The starting design is a 119-residue nanobody modelled against an RlpA-like double-psi beta-barrel domain-containing protein from Agaricomycetes. It sits on a surface made mostly of loops, using all three CDRs and part of its framework. Every structure and outcome described here is computed, and none comes from a binding measurement.

Target: MFSTTKLFTLAAAALYASSSLVGVHATQATWYQPNGELGACGAPSQNSDLVVALPASKYDGGDNCWRHIGIHYEGKYVDATVVDMCPGCDDNHIDISEGTFEKLADLGDGIIKITWEYAS

Starting nanobody: QVQLQESGGGLVQAGGSLRLSCAASGYTSSINVMGWYRQAPGKEREFVAAINRSGNPGYADSVKGRFTISRDNAKNTVYLQMNSLKPEDTAVYYCAALLLRKKTVYTYWGQGTQVTVSS

Structure prediction before any mutation:
């Protein structure tokens, strides 16, 4: 009752092998209010600033602090600065300031599906 | 355990320059972000600049274009070049190192170095 499981595993692995789009991430975005508080990169941010909090895996111990990301949603684009870590985010989730989110969607949408890549 | 030692502070006339250094020792392989903060008398400590291991910097608006942060990973040292100094830059400058352990960010502080800008 386990040979079928191996075949499914191989097929799933083959599907993920097409991730040749290195550097482009398909993820969800939620929004937050920095409220002038210090983020995990050590600087304060205001709610209107174009900033992002990355999941711990992509915050990478601070190695990606101050990099810029380009965020794409339904033909819209915004450049945001990495300033924080989102401890509650899984690997496919970024938490963007309300100022960043408003460039892409109505805050009332709450959660949007975006793609993003590092711009610097 | 990380130890941070600042140097390079002093008295300088307005319009002058100073270069601060901060050497990290101890458990330095896990330090990914280093930065500078300052505290003037009677005020809260404020962010000045930070830099990640790859050399990407961030600055407070009040110092952009005048201050430059840099780092030498081989020496575990971060520098702050301060140009066009103003009396408002007078403060104790603190070095900081930020480490991520188990999804928690820990901050280690230096003891500070005094910068005084006379008019």
């Amino acid at each position: 009752m386990f040979s079928t499981t191996k075949l499914f595993t191989l097929a799933a692995a083959a599907l993920y092998a097409s991730s040749s789009l290195v550097g482009v991430h398909a993820t969800q975005a939620t929004w937050y209010q920095p409220n002038g508080e210090l983020g995990a990169c050590g600087a304060p941010s205001q709610n209107s600033d174009l900033v992002v909090a990355l999941p711990a895996s992509k915050y990478d111990g601070g190695d990606n602090c101050w990099r810029h990301i380009g965020i794409h949603y339904e033909g819209k684009y915004v450049d945001a600065t990495v300033v924080d870590m989102c401890p509650g985010c899984d690997d496919n989730h970024i938490d963007i300031s309300e100022g960043t989110f408003e460039k892409l969607a109505d805050l009332g949408d709450g959660i949007i599906k975006i793609t993003w890549e590092y711009a610097s | 355990q990380v130890q941070l030692q600042e140097s390079g502070g002093g008295l300088v006339q307005a319009g002058g320059s100073l270069r601060l250094s901060c050497a990290a020792s101890g458990y330095t392989s896990s330090i990914n972000v280093m930065g500078w903060y300052r505290q003037a008398p009677g005020k809260e400590r404020e962010f000045v600049a930070a830099i990640n291991r790859s050399g990407n910097p961030g600055y407070a608006d009040s110092v952009k274009g005048r201050f430059t942060i840099s780092r030498d990973n081989a020496k575990n040292t971060v520098y702050l070049q301060m140009n066009s100094l103003k009396p408002e830059d007078t403060a104790v400058y603190y070095c900081a190192a930020l480490l991520l352990r188990k999804k928690t960010v820990y901050t280690y502080w230096g003891q500070g170095t005094q910068v005084t800008v006379s008019s």

Numbering is sequential along each chain, with no antibody scheme applied. The binder's Phe47, Ala50 and Asn56 gather around target Trp66, while its Tyr37 hydrogen-bonds to the backbone of target Gly42. CDR1 lies along target Asp60 to Gly62 and Cys65, and CDR3 reaches target Ala40, Cys41, Ala56, Tyr59, Gly61 and Met85. This design is the first baseline, and each candidate is built on and compared with the best so far.

## Candidate 1

The swap p.Leu100Arg replaces a CDR3 leucine resting on target Tyr59, Gly61 and Met85. The candidate is predicted to bind worse. No reliable pose emerges, but a charge probably suits this largely nonpolar patch poorly.

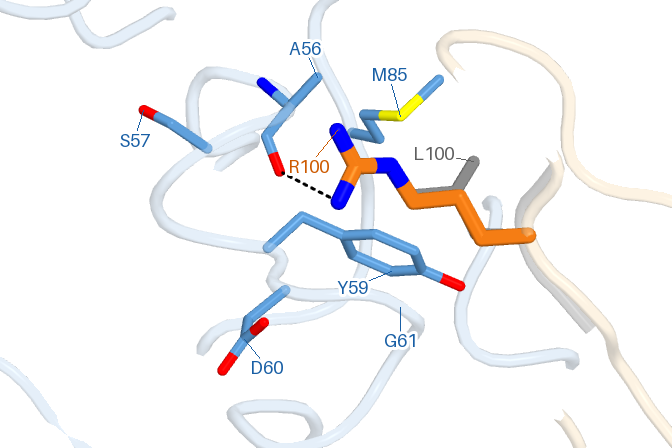
The swap p.Leu100Arg near target Tyr59, Gly61 and Met85, with the old side chain gray, the new one orange and target residues blue. The close-ups each come from a single predicted structure, whose polar contacts are dashed; a bond that most other predictions lack is treated as absent in the text.

## Candidate 2

In CDR3, p.Leu98Gly removes a side chain lying against target Cys41. The predicted effect is negative. The binder's placement is uncertain, though glycine may both lose that contact and loosen the loop.

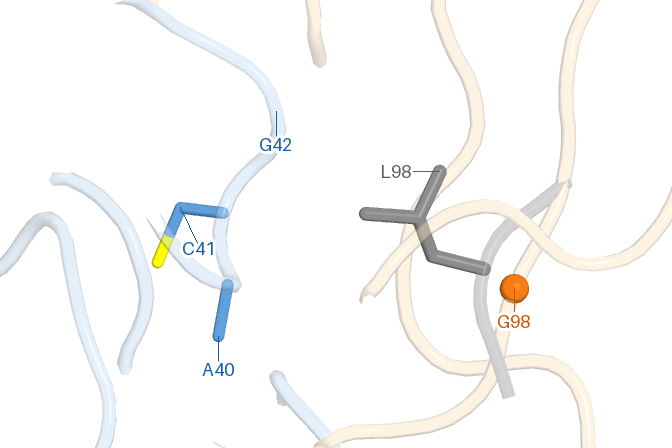
The swap p.Leu98Gly, laid onto the baseline pose, near target Ala40, Cys41 and Gly42.

## Candidate 3

Binder Val33 in CDR1 meets target Gly62 and Cys65, and p.Val33Tyr makes it aromatic. This version is predicted to bind more weakly. It cannot be placed with confidence, perhaps because the ring is too large for the space.

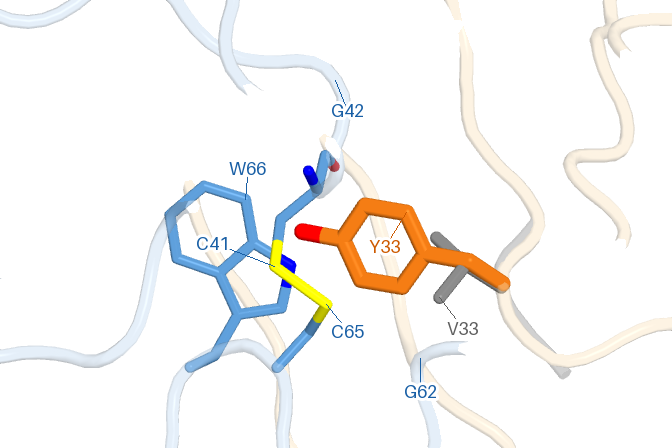
The swap p.Val33Tyr, laid onto the baseline pose, near target Gly62, Cys65 and Trp66.

## Candidate 4

With p.Gly58Arg, a long side chain appears at a CDR2 position that only grazes target Trp66. The candidate is predicted to bind better and becomes the baseline. Arg58 lies against the tryptophan, and covering that ring is the likely benefit. Binder Asn52 also settles against it, giving up a hydrogen bond to the backbone of target Asp63.

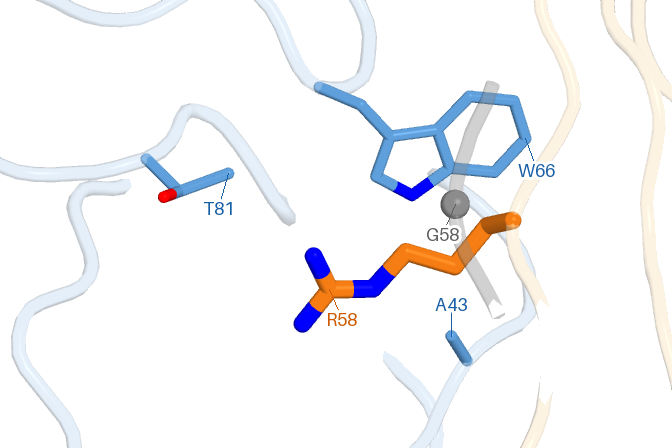
The swap p.Gly58Arg beside target Ala43, Trp66 and Thr81.

## Candidate 5

The swap p.Lys103His alters a CDR3 lysine that leans on target Ala56. The predicted effect is negative. Histidine only skims target Ala56, Met85 and Pro87, suggesting that its short, rigid side chain cannot reproduce the lysine's fit.

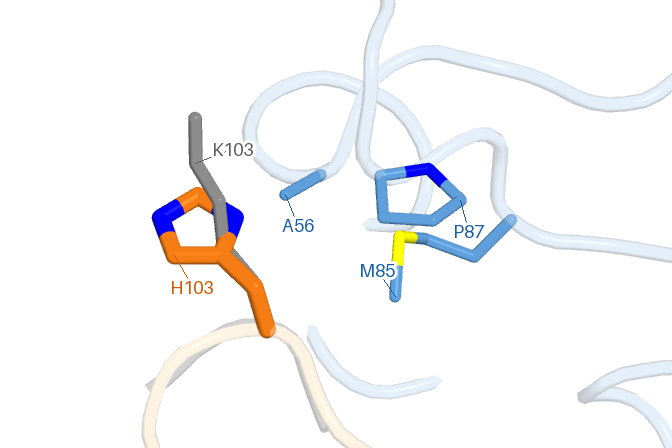
The swap p.Lys103His beside target Ala56, Met85 and Pro87.

## Candidate 6

The pair p.Arg58Val + p.Val105Phe changes the residues touching target Trp66 and Ala40, respectively. It is predicted to bind far worse and yields no trustworthy pose. Phenylalanine might crowd the CDR3 contact, but the two effects cannot be separated.

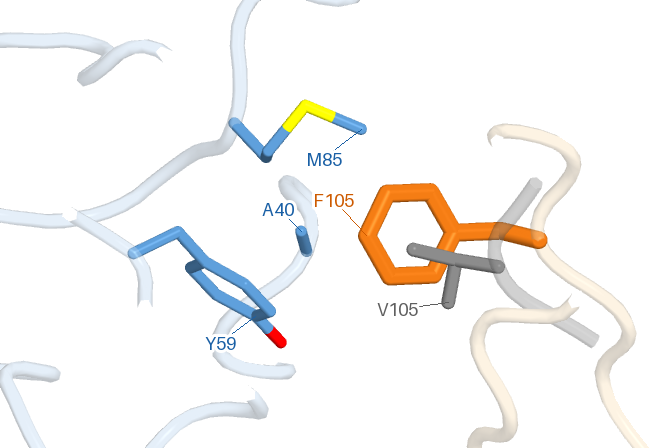
The swap p.Val105Phe beside target Ala40, Tyr59 and Met85.

## Candidate 7

The swap p.Val33Ile adds a carbon to a valine that now only brushes target Cys41, Cys65 and Trp66. The predicted effect is positive, and Ile33 joins the baseline. It fits against target Gly62 and Cys65, apparently filling a gap too small for tyrosine.

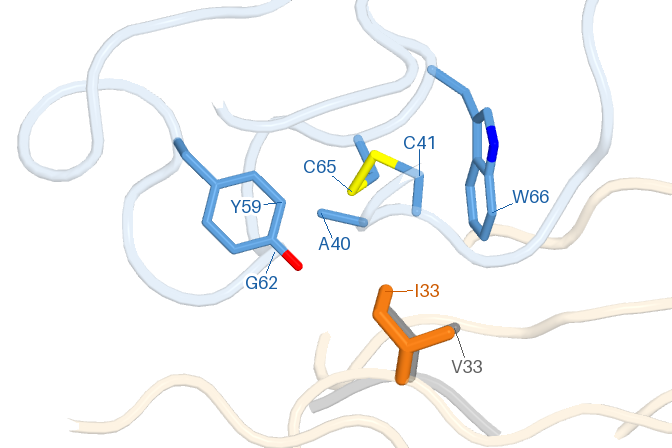
The swap p.Val33Ile near target Cys41, Gly62, Cys65 and Trp66.

## Candidate 8

Both residues replaced in p.Asn52Arg + p.Arg58Leu rest on target Trp66. Predicted binding is about the same, so the baseline stays. Both new side chains keep that contact, and Arg52 also meets target Asp63 and Cys65, hydrogen-bonding to the aspartate's backbone. Among other shifts, binder Arg53 loses its salt bridge to that aspartate, so gains and losses may cancel.

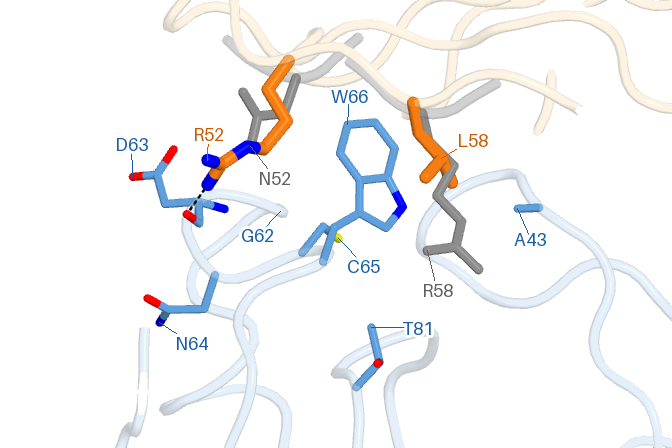
The swaps p.Asn52Arg + p.Arg58Leu near target Asp63, Cys65 and Trp66.

## Candidate 9

In CDR2, p.Ala50Tyr puts a ring where a methyl group meets target Trp66. The result is predicted to bind far more weakly. There is no dependable pose to inspect, but lack of room is a plausible cause.

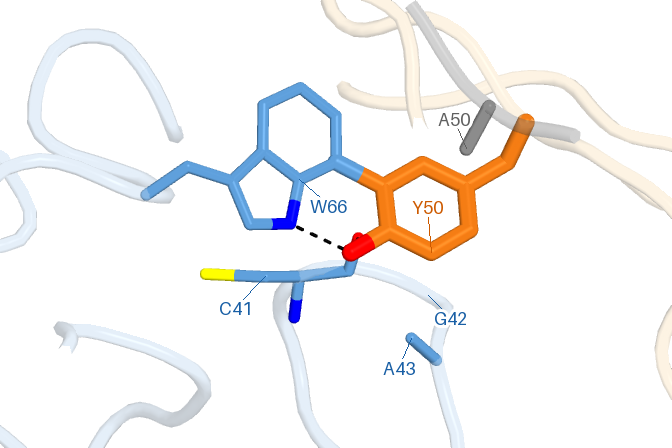
The swap p.Ala50Tyr near target Gly42, Ala43 and Trp66.

## Candidate 10

The swap p.Arg58Trp exchanges the arginine on target Trp66 for an aromatic residue. The predicted effect is neutral, and arginine stays. The new ring covers the same target residue, which suggests that contact matters more here than charge.

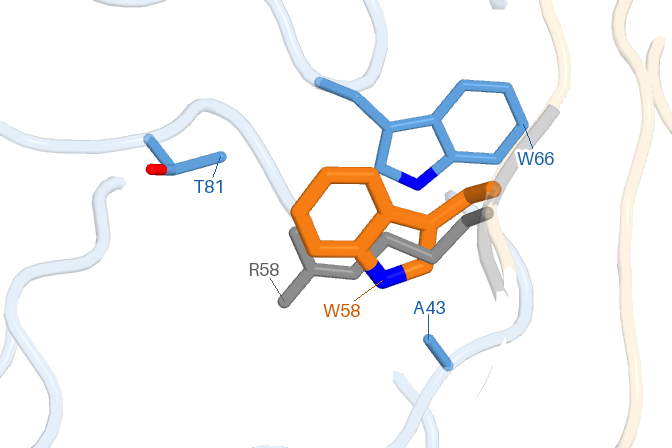
The swap p.Arg58Trp beside target Ala43, Trp66 and Thr81.

## Candidate 11

With p.Ala50Leu, the alanine against target Trp66 becomes a larger aliphatic residue. The predicted effect is strongly negative. Leucine reaches target Gly42, Ala43 and Trp66, but binder Phe47 loses target Gly42 and binder Leu98 loses target Ala40. Taken with the tyrosine result, this suggests that bulk here disturbs the surrounding fit.

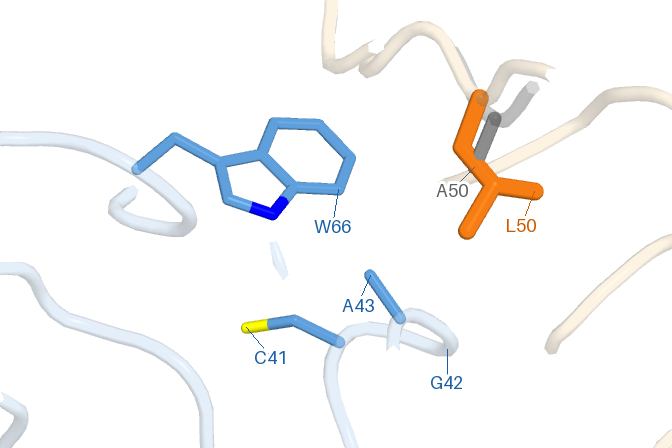
The swap p.Ala50Leu near target Gly42, Ala43 and Trp66.

## Candidate 12

The swap p.Ile51Trp enlarges a CDR2 residue that scarcely reaches target Trp66. It is predicted to bind worse. The new ring makes equally little contact. CDR2 gains hydrogen bonds to the target backbone while binder Ile33 loses target Gly62, so the cost may be indirect, through the binder's own packing.

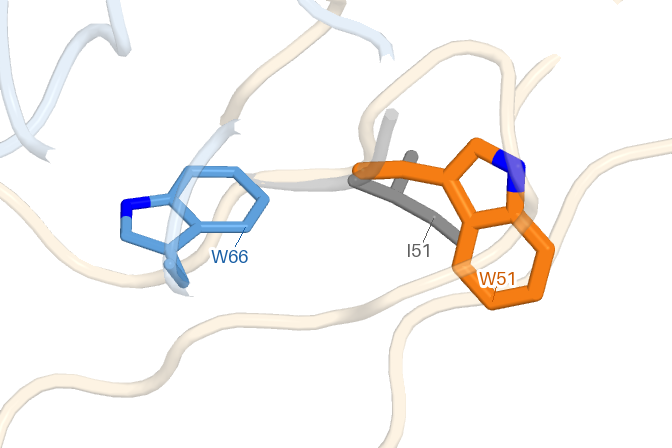
The swap p.Ile51Trp with target Trp66.

## Candidate 13

Binder Pro57 also lies at the fringe of target Trp66, and p.Pro57His replaces it. This candidate is predicted to bind more tightly and is carried forward. Histidine remains peripheral, but binder Asn32 gains a hydrogen bond to target Asp63, and binder Asn56 gains one to the backbone of target Cys65. Removing proline may let the loop resettle, although some contacts disappear, including the salt bridge from binder Arg53.

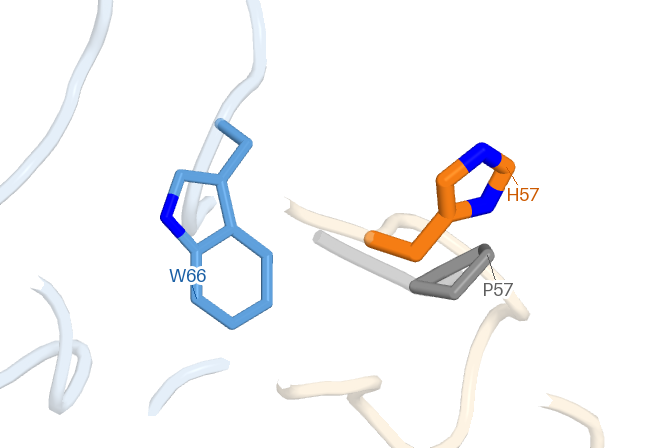
The swap p.Pro57His with target Trp66.

## Candidate 14

The pair p.Ser54Asn + p.Arg58Asn replaces a serine grazing target Asp63 and the arginine on target Trp66. Predicted binding is essentially unchanged, and neither swap is kept. Asn58 holds the tryptophan contact, Asn54 hydrogen-bonds to the aspartate's backbone, and binder Arg53 regains its salt bridge. Such polar contacts may only repay the cost of displacing water.

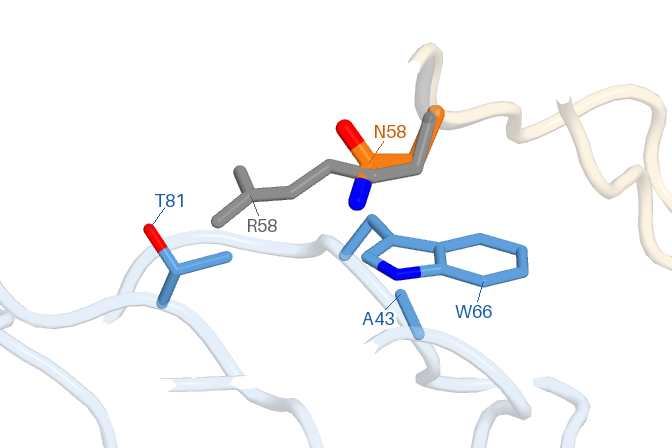
The swap p.Arg58Asn beside target Ala43, Trp66 and Thr81.

## Candidate 15

In p.Ser54Val + p.Leu100Phe, the serine near target Asp63 changes along with the leucine now touching target Tyr59 and Gly61. The pair is predicted to bind better and becomes the baseline. Phe100 keeps the leucine's contacts and adds target Met85, while Val54 rests on the aspartate. Binder Arg53 recovers its salt bridge, though binder Ile33 loses target Gly62. An aromatic ring plausibly suits tyrosine and methionine neighbors, but neither swap can be credited alone.

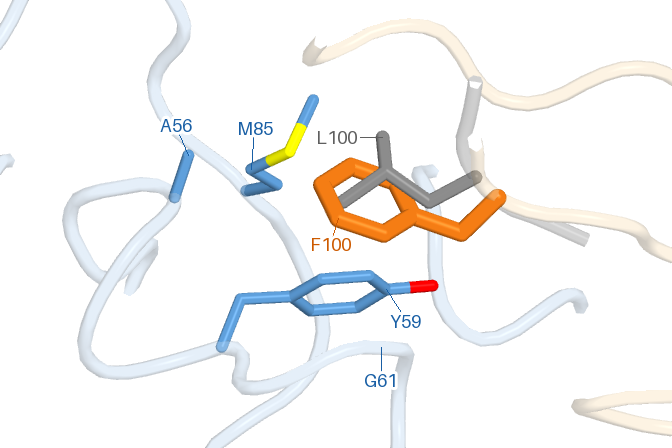
The swap p.Leu100Phe near target Tyr59, Gly61 and Met85.

## Candidate 16

The swap p.Asn32Ser shortens a CDR1 residue that touches target Gly61 and hydrogen-bonds to its backbone. The predicted effect is neutral, leaving the baseline in place. Serine only brushes target Tyr59, Gly61 and Gly62, so the lost bond seems to contribute little.

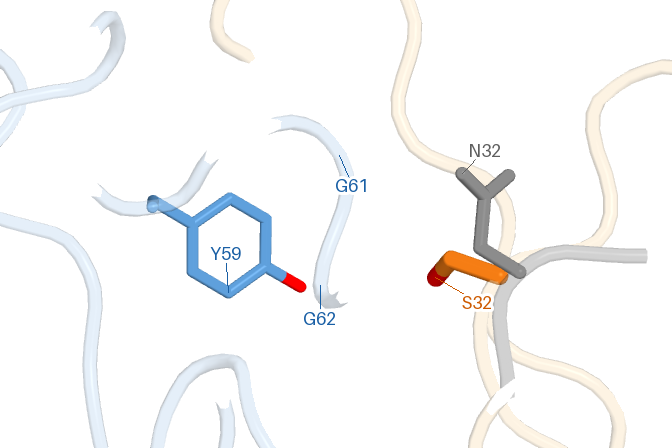
The swap p.Asn32Ser near target Tyr59, Gly61 and Gly62.

## Candidate 17

The pair p.Arg53Lys + p.Arg58Ala alters the salt bridge to target Asp63 and the contact with target Trp66. It is predicted to bind about as well as the baseline and is not adopted. Lysine keeps the bridge and alanine still meets the ring, so even a methyl group may suffice there.

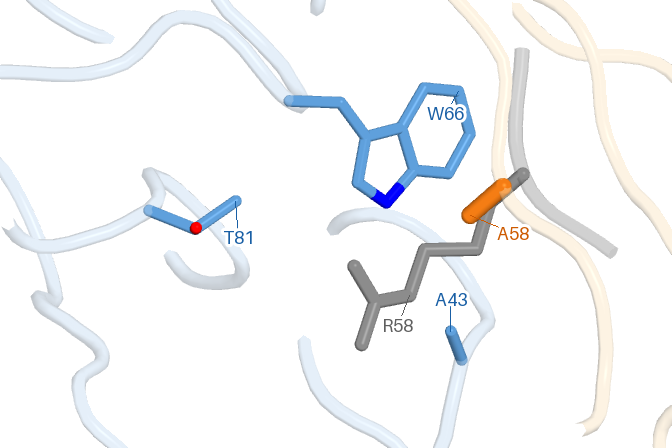
The swap p.Arg58Ala beside target Ala43, Trp66 and Thr81.

## The resulting design

The best design is candidate 15, carrying p.Val33Ile + p.Ser54Val + p.Pro57His + p.Gly58Arg + p.Leu100Phe. It is predicted to bind far better than the start.

Final nanobody: QVQLQESGGGLVQAGGSLRLSCAASGYTSSINIMGWYRQAPGKEREFVAAINRVGNHRYADSVKGRFTISRDNAKNTVYLQMNSLKPEDTAVYYCAALLFRKKTVYTYWGQGTQVTVSS

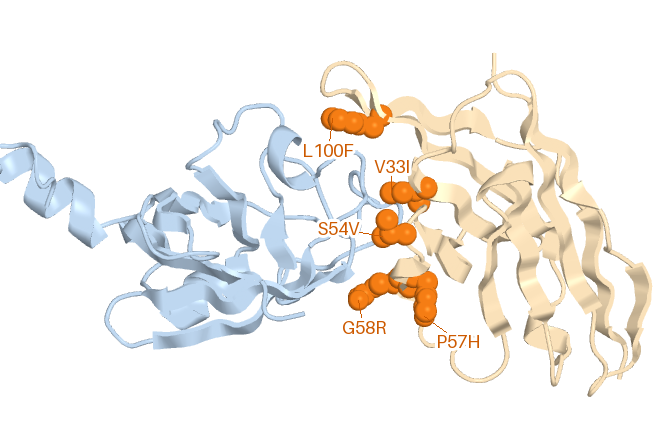
The final complex, with the target pale blue, the binder pale orange and the changed side chains as orange spheres.

The predictions favor a binder that covers target Trp66 without crowding it. That means a small alanine at binder position 50 and something more than glycine at 58. Arginine and tryptophan serve similarly there, as do leucine, asparagine and alanine within paired swaps. Histidine is preferred to proline at 57, probably indirectly.

Elsewhere on the binder, the predictions favor isoleucine at 33, leucine at 98, lysine at 103 and a hydrophobic residue at 100 facing target Tyr59 and Met85, with Phe100 alongside Val54 faring best. Arginine or lysine at 53 can pair with target Asp63, and 32 tolerates serine. Framework Tyr37 and Phe47 hold the target loop around Gly42, though neither is varied here. The predictions argue against bulky replacements at binder positions 33, 50 and 51, glycine at 98, arginine at 100, histidine at 103, and Val58 combined with Phe105.